# Interface mutations in a minibinder against a nitrogen regulatory protein

The target was a nitrogen regulatory protein from Alphaproteobacteria.

Target sequence: MEIDSFLDQGSILLDLKSSSKRQALMEISKRMADTNDLSEREIFDVLLEREKLGSTGIGQGIAIPHGKLKGLDKITGCFIRLNKAIDFESIDKKPVDLMFLLLAPEDSGVQHLKALALMSRIMGNKSFCNKLRSSESAESIFLLLTKKQGSKAA

Starting binder sequence: QKIKEALEAFLDAYEKGEKPDPEEILKSSDFDYDDEEFVKALKDFVKNGGSEEDFERLIRLII

This is the structural model for those sequences.
């Protein structure tokens, strides 16, 4: 599974302003709804219900909010860099400034889990995340995220 | 990091209709991990046909 199958340049939100987990999820839900012709309320409800089961903040300033959404045709991702890190109740108690959000069709089977596993592995790379933090444009971030893994090693 | 790669390989095999053994996938994925809870979660996921409950359990273990 490749990241460009569920991410495009328009799905990259840089320097998003938010003061709380709830506000961040609301703003992202609005942007995803507008971009994908989806229901903002349904997206927000799905994401918030998932957070109630346990924070998706995986540590080191990273969160991977996710959920299954009715009416969605394919796995749809959104990358977010916050203007200022916020409390996300992460497992390491550090505030979050980078998010990769995933929405999946209700009948996605294992594809949703494969996407989450991929994103968790990529965002677990501290050096790579620092490159994402220092990038100046959505285009640069998109190229970093969609670069083939083998070419990064070269 | 390696557990996530092993999970990706497992899910690829599962999606193709194969019946992967979680213990064999973890051994062959070039990583030395012995988490009984994770292995059981994978076995339950396969046994139950990829149920939503088993999926959420797996997500919690890799997040």

All structures and binding outcomes described here were computed, and none has been measured.

## E56→D

With E56→D, predicted binding was about the same as for the starting binder, which remained the working design. In helix 4 of the binder, E56 had no stable contact with the target. The shorter aspartate formed a salt bridge with target K68, but this brought no evident gain.

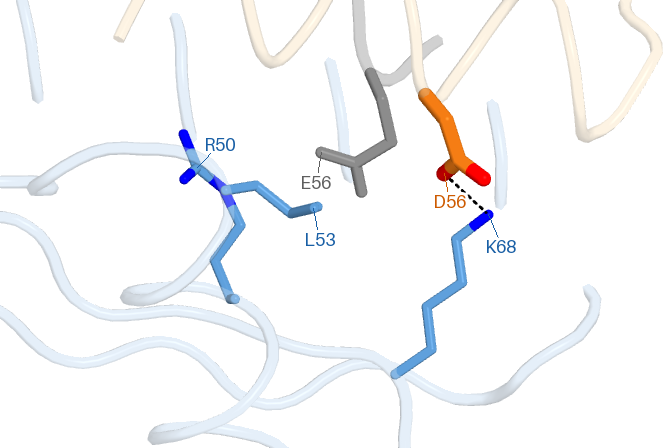
E56→D near target R50, L53 and K68, with the old side chain gray, the new one orange and target residues blue. Each close-up shows one of several predicted models, with close polar atoms joined by dashes; only those that persist from model to model count as bonds in the text.

## Q1→I + R60→K

Making Q1→I + R60→K caused a decline in predicted binding, and the pair was dropped. Q1, at the binder's N-terminus, had rested against target R121, and R60 in helix 4 against target L53. The variant could not be placed reliably on the target, so its contacts were unknown and neither mutation could be singled out.

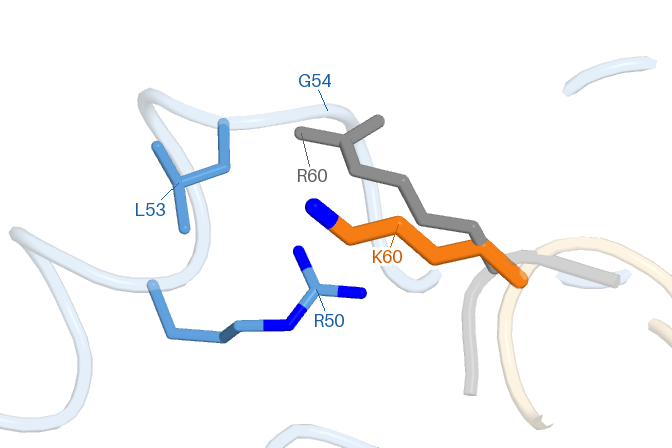
R60→K near target R50, L53 and G54, with the variant laid onto the earlier design's pose.

## E56→D + I62→L

When E56→D + I62→L was modeled, the complex was essentially unaffected, and the working design stood. I62 in helix 4 had touched target A117, and leucine reached L116 as well, suggesting that either aliphatic side chain suited this nonpolar patch. D56 made no lasting contact this time, which cast doubt on its earlier salt bridge.

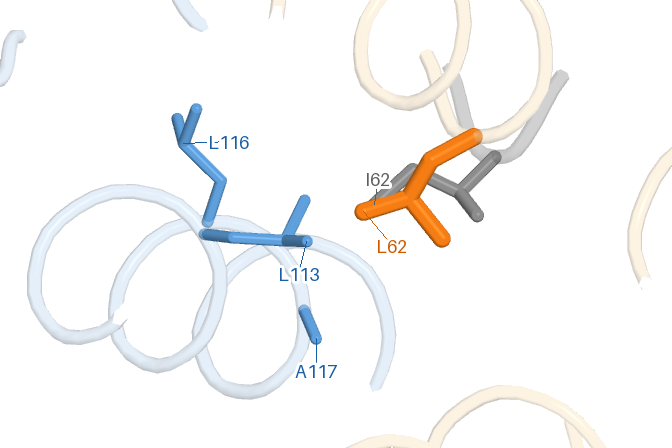
I62→L beside target L113, L116 and A117.

## F55→Q

F55→Q moved predicted binding sharply upward, and this variant became the working design. The phenylalanine in helix 4 had lain against target H112 and L113, whereas glutamine only grazed K68, G109, V110 and L113. In helix 1, binder E8 gained packing with target R121 and E15 with K114, while L11 lost contact with V110.

The light contacts of Q55 did not themselves explain so large a gain. One possibility is that the rigid aromatic ring had hindered seating, and that a slimmer, polar side chain let the binder settle more closely against the target helix.

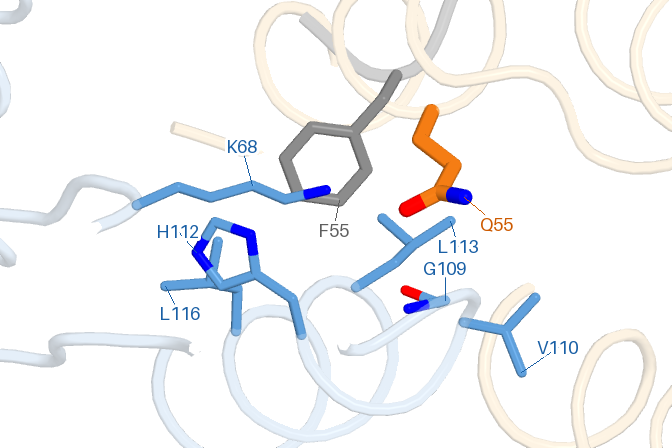
F55→Q among target K68, G109, V110, H112, L113 and L116.

## I63→M

I63→M was a setback for predicted binding and was not kept. In the working design, the C-terminal isoleucine nestled among target T56, I58, I64, H66 and L116. Methionine retained only I58 and I64. Hydrogen bonds from binder K4 to target S120 and from binder R60 to the backbone of target L53 also disappeared. Both side chains are hydrophobic, so the branched shape of isoleucine probably mattered in filling this pocket.

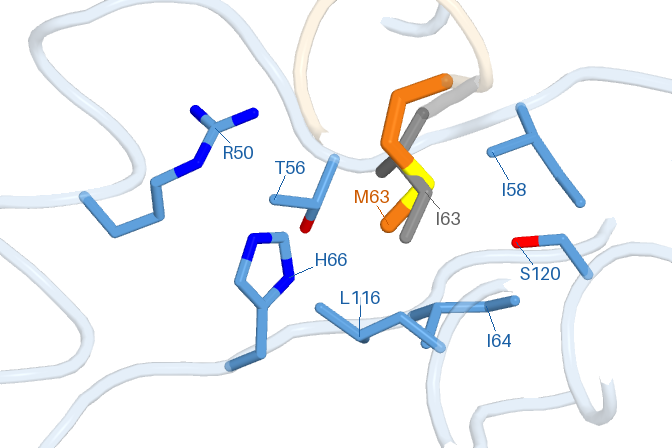
I63→M among target R50, T56, I58, I64, H66, L116 and S120.

## F45→V + E52→K

Relative to the working design, F45→V + E52→K weakened predicted binding, and both were discarded. F45 in helix 3 had contacted target V110, and E52 in helix 4 had formed a salt bridge with target K68. Neither replacement engaged the target. Valine was probably too short, and lysine put a positive charge where a negative one had paired with K68. Binder I59 and I63 also lost contact with target L113 and L116, respectively. Either mutation could have caused the decline.

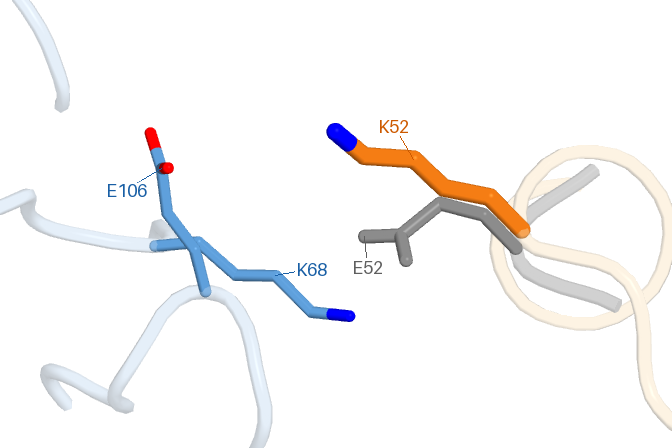
E52→K near target K68 and E106.

## L7→S

Introducing L7→S led to a steep fall in predicted binding, so leucine was retained. L7 in helix 1 had packed against target A117, which serine scarcely reached. Binder E15 lost its packing with target K114, and new contacts elsewhere, including a hydrogen bond from binder Q55 to target K68, did not compensate. Because alanine is so small, the binder probably had to supply the nonpolar bulk at this spot, and a short polar side chain could not.

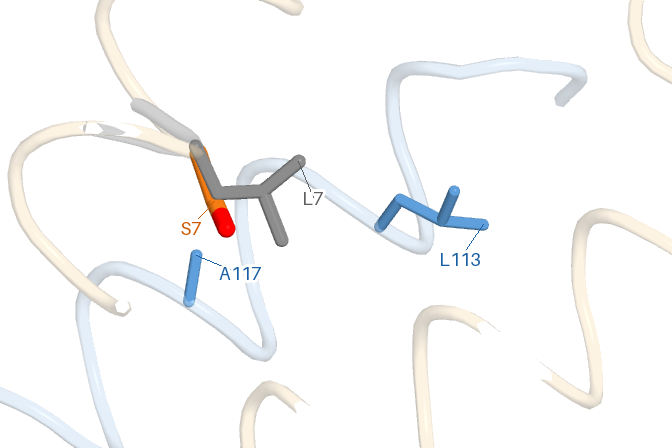
L7→S facing target L113 and A117.

## L11→E + I63→Q

When L11→E + I63→Q was modeled, the complex was strongly destabilized, and the variant was set aside. L11 in helix 1 had lain against target L113 and K114, and I63 had occupied the C-terminal contact pocket. No dependable binding arrangement emerged for the variant. Both mutations put polar groups at largely nonpolar contacts, where shedding water is costly, but their effects could not be separated.

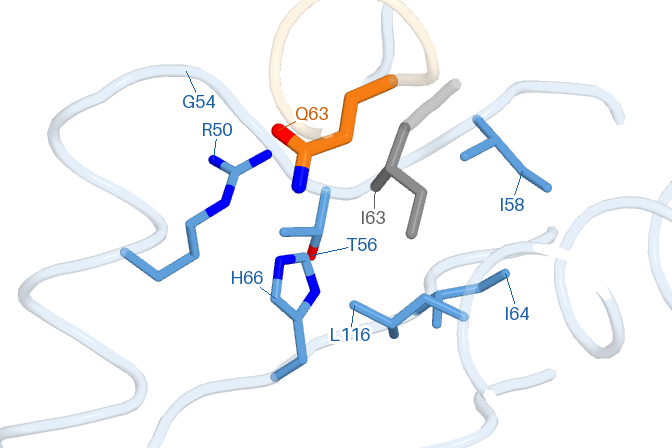
I63→Q near target R50, G54, T56, I58, I64, H66 and L116, with the variant laid onto the earlier design's pose.

## Q1→G

Q1→G moved predicted binding in neither direction and was not adopted. Q1 had only brushed target S120, R121 and G124, and glycine made no steady contact. Binder R60 lost its hydrogen bond to the target L53 backbone, but also its proximity to the like-charged target R50. The N-terminal side chain appeared dispensable.

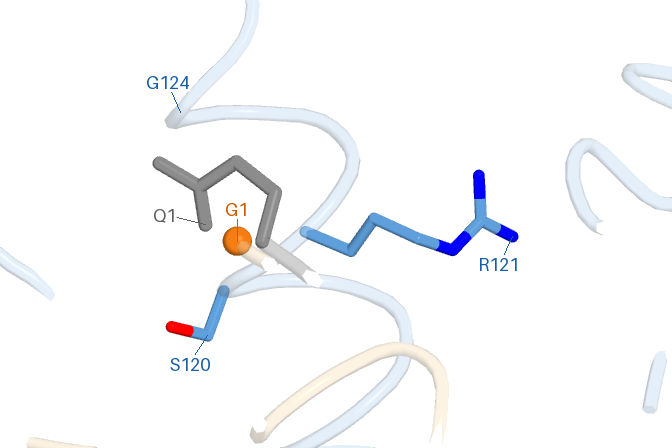
Q1→G near target S120, R121 and G124.

## K4→A + E5→K

K4→A + E5→K was an improvement in predicted binding, and both mutations entered the working design. In helix 1, K4 had packed against target S120 and R121 and donated a hydrogen bond to S120. Alanine kept the packing without the bond, and K5 touched R121 just as E5 had.

The contacts did not account for the gain. Alanine favors helices, and removing a lysine beside R121 may have eased repulsion, although the pair added another lysine next to it. Neither mutation was tested alone.

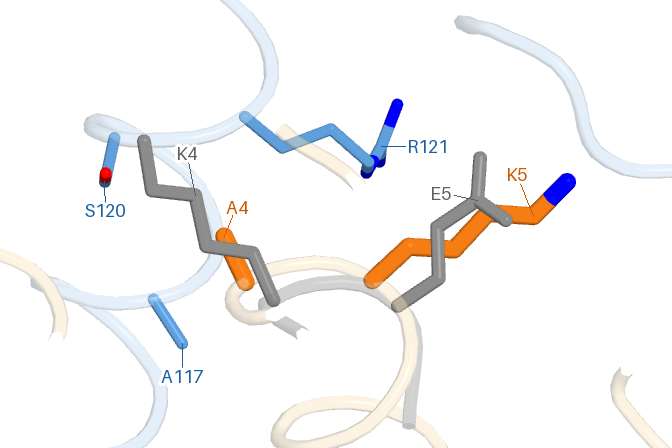
K4→A + E5→K beside target A117, S120 and R121.

## K47→E

Relative to the new working design, predicted binding persisted unchanged with K47→E, which was not carried forward. Neither residue at this helix 3 position made a stable contact with the target, which probably explained why the charge reversal was tolerated.

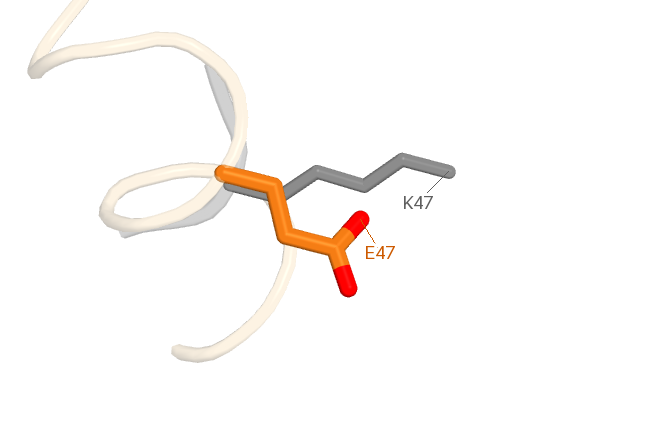
K47→E, with no target residue close enough to be drawn.

## I63→H

The mutation I63→H produced a large decline in predicted binding and was rejected. Histidine kept contact with target I58 and formed a hydrogen bond to S120, but gave up T56, I64, H66 and L116. Binder R60 also lost contact with target L53. A flat, polar ring apparently fitted the pocket poorly, and the new hydrogen bond did not make up for the lost packing.

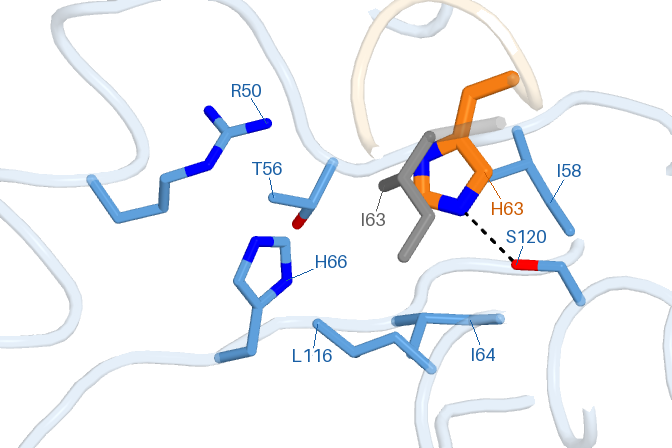
I63→H among target R50, T56, I58, I64, H66, L116 and S120.

## Y33→D

Modeling Y33→D left the complex about as stable as before, and the working design was unchanged. The position lay in a binder loop, where neither tyrosine nor aspartate engaged the target. Binder E8 lost its packing against target A117 at no apparent cost.

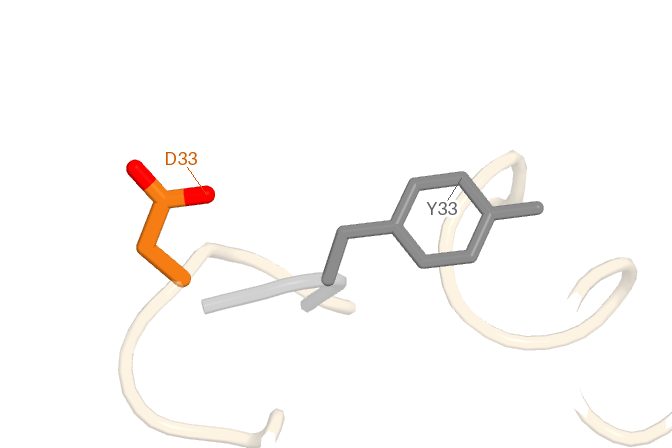
Y33→D, with the old binder laid onto the new pose and no target residue close enough to be drawn.

## L58→N + I63→M

With L58→N + I63→M, predicted binding went sharply downward, and neither mutation was kept. L58 in helix 4 had contacted target L113, whereas asparagine made no stable contact, and M63 only skimmed target I58 and S120. Helix 1 loosened too, as binder K5, L7 and E8 lost packing with target R121, L113 and L118, respectively. I63→M alone had caused a smaller decline, suggesting an added cost for a polar residue at 58, although that earlier test used a different working design.

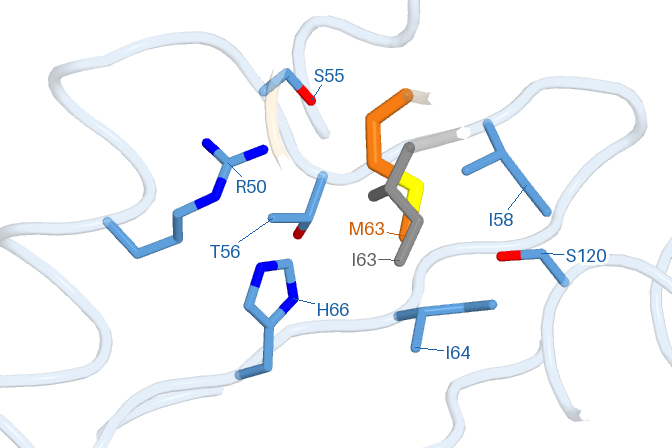
I63→M near target R50, S55, T56, I58, I64, H66 and S120.

## Q1→S + A9→V + V46→L

Q1→S + A9→V + V46→L amounted to a gain in predicted binding, and all three joined the working design. Q1 had lightly touched target R121, G124 and N125, and serine made similarly faint contact with S120 and R121. Position 9 in helix 1 and position 46 in helix 3 had no steady target contact before or after. Binder Q55, however, now packed against target V110. The larger nonpolar side chains may have adjusted the binder's own fold, but no single mutation could be credited.

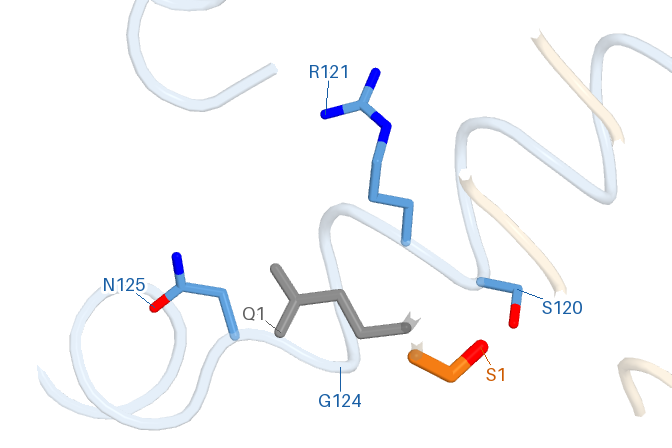
Q1→S near target S120, R121, G124 and N125.

## I25→F + R57→K

For I25→F + R57→K, predicted binding stayed level with the working design, and the pair was not adopted. Neither position 25 in helix 2 nor position 57 in helix 4 engaged the target with its old or new side chain, consistent with the neutral result.

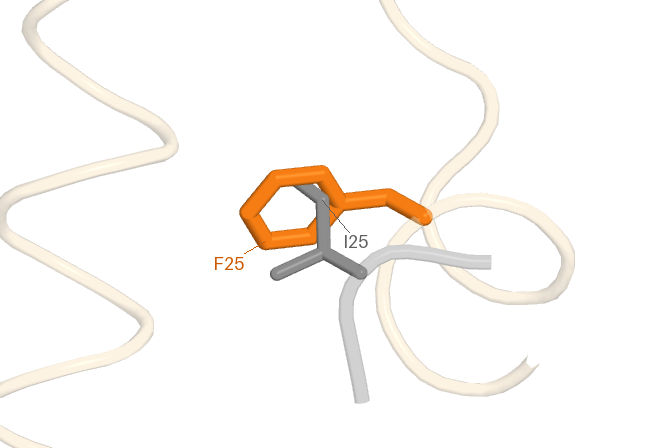
I25→F, with no target residue close enough to be drawn.

## Final design and target preferences

The best design carried Q1→S + K4→A + E5→K + A9→V + V46→L + F55→Q. It was predicted to bind far better than the starting binder, and its interface was modeled with confidence.

Final binder sequence: SKIAKALEVFLDAYEKGEKPDPEEILKSSDFDYDDEEFVKALKDFLKNGGSEEDQERLIRLII

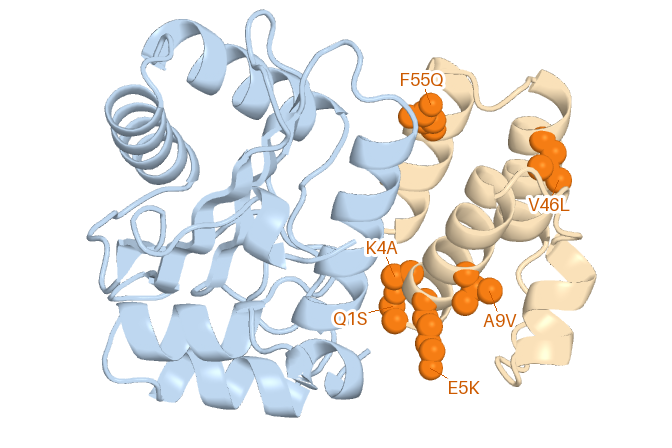
The final complex, with the target pale blue, the binder pale orange and side chains that differ from the start shown as orange spheres.

The predictions favored aliphatic side chains along the target helix bearing L113, L116 and A117, supplied by binder L7, L11, L58, I59 and I62, with F45 against target V110. Leucine also served at 62. At 63 they favored isoleucine, which filled the pocket of target T56, I58, I64, H66 and L116 better than methionine or histidine. At 55, glutamine was strongly preferred to phenylalanine, so more hydrophobic bulk was not always helpful.

Around this core, acidic binder residues met basic target residues: E8 paired with R121, D12 and E15 with K114, and E52 with K68. E15 also hydrogen-bonded to target Q111. These pairings were features of the final model, and none was tested in isolation. A4 with K5 was favored beside target R121, while positions 1, 25, 33, 47, 56 and 57 tolerated the replacements noted above in at least one variant.

The predictions argued most clearly against a small polar residue at 7, an aromatic ring like phenylalanine's at 55 and the replacements tried at 63. On the weaker evidence of paired mutations, they also disfavored polar residues at 11 and 58, a shorter side chain at 45 and a positive charge at 52.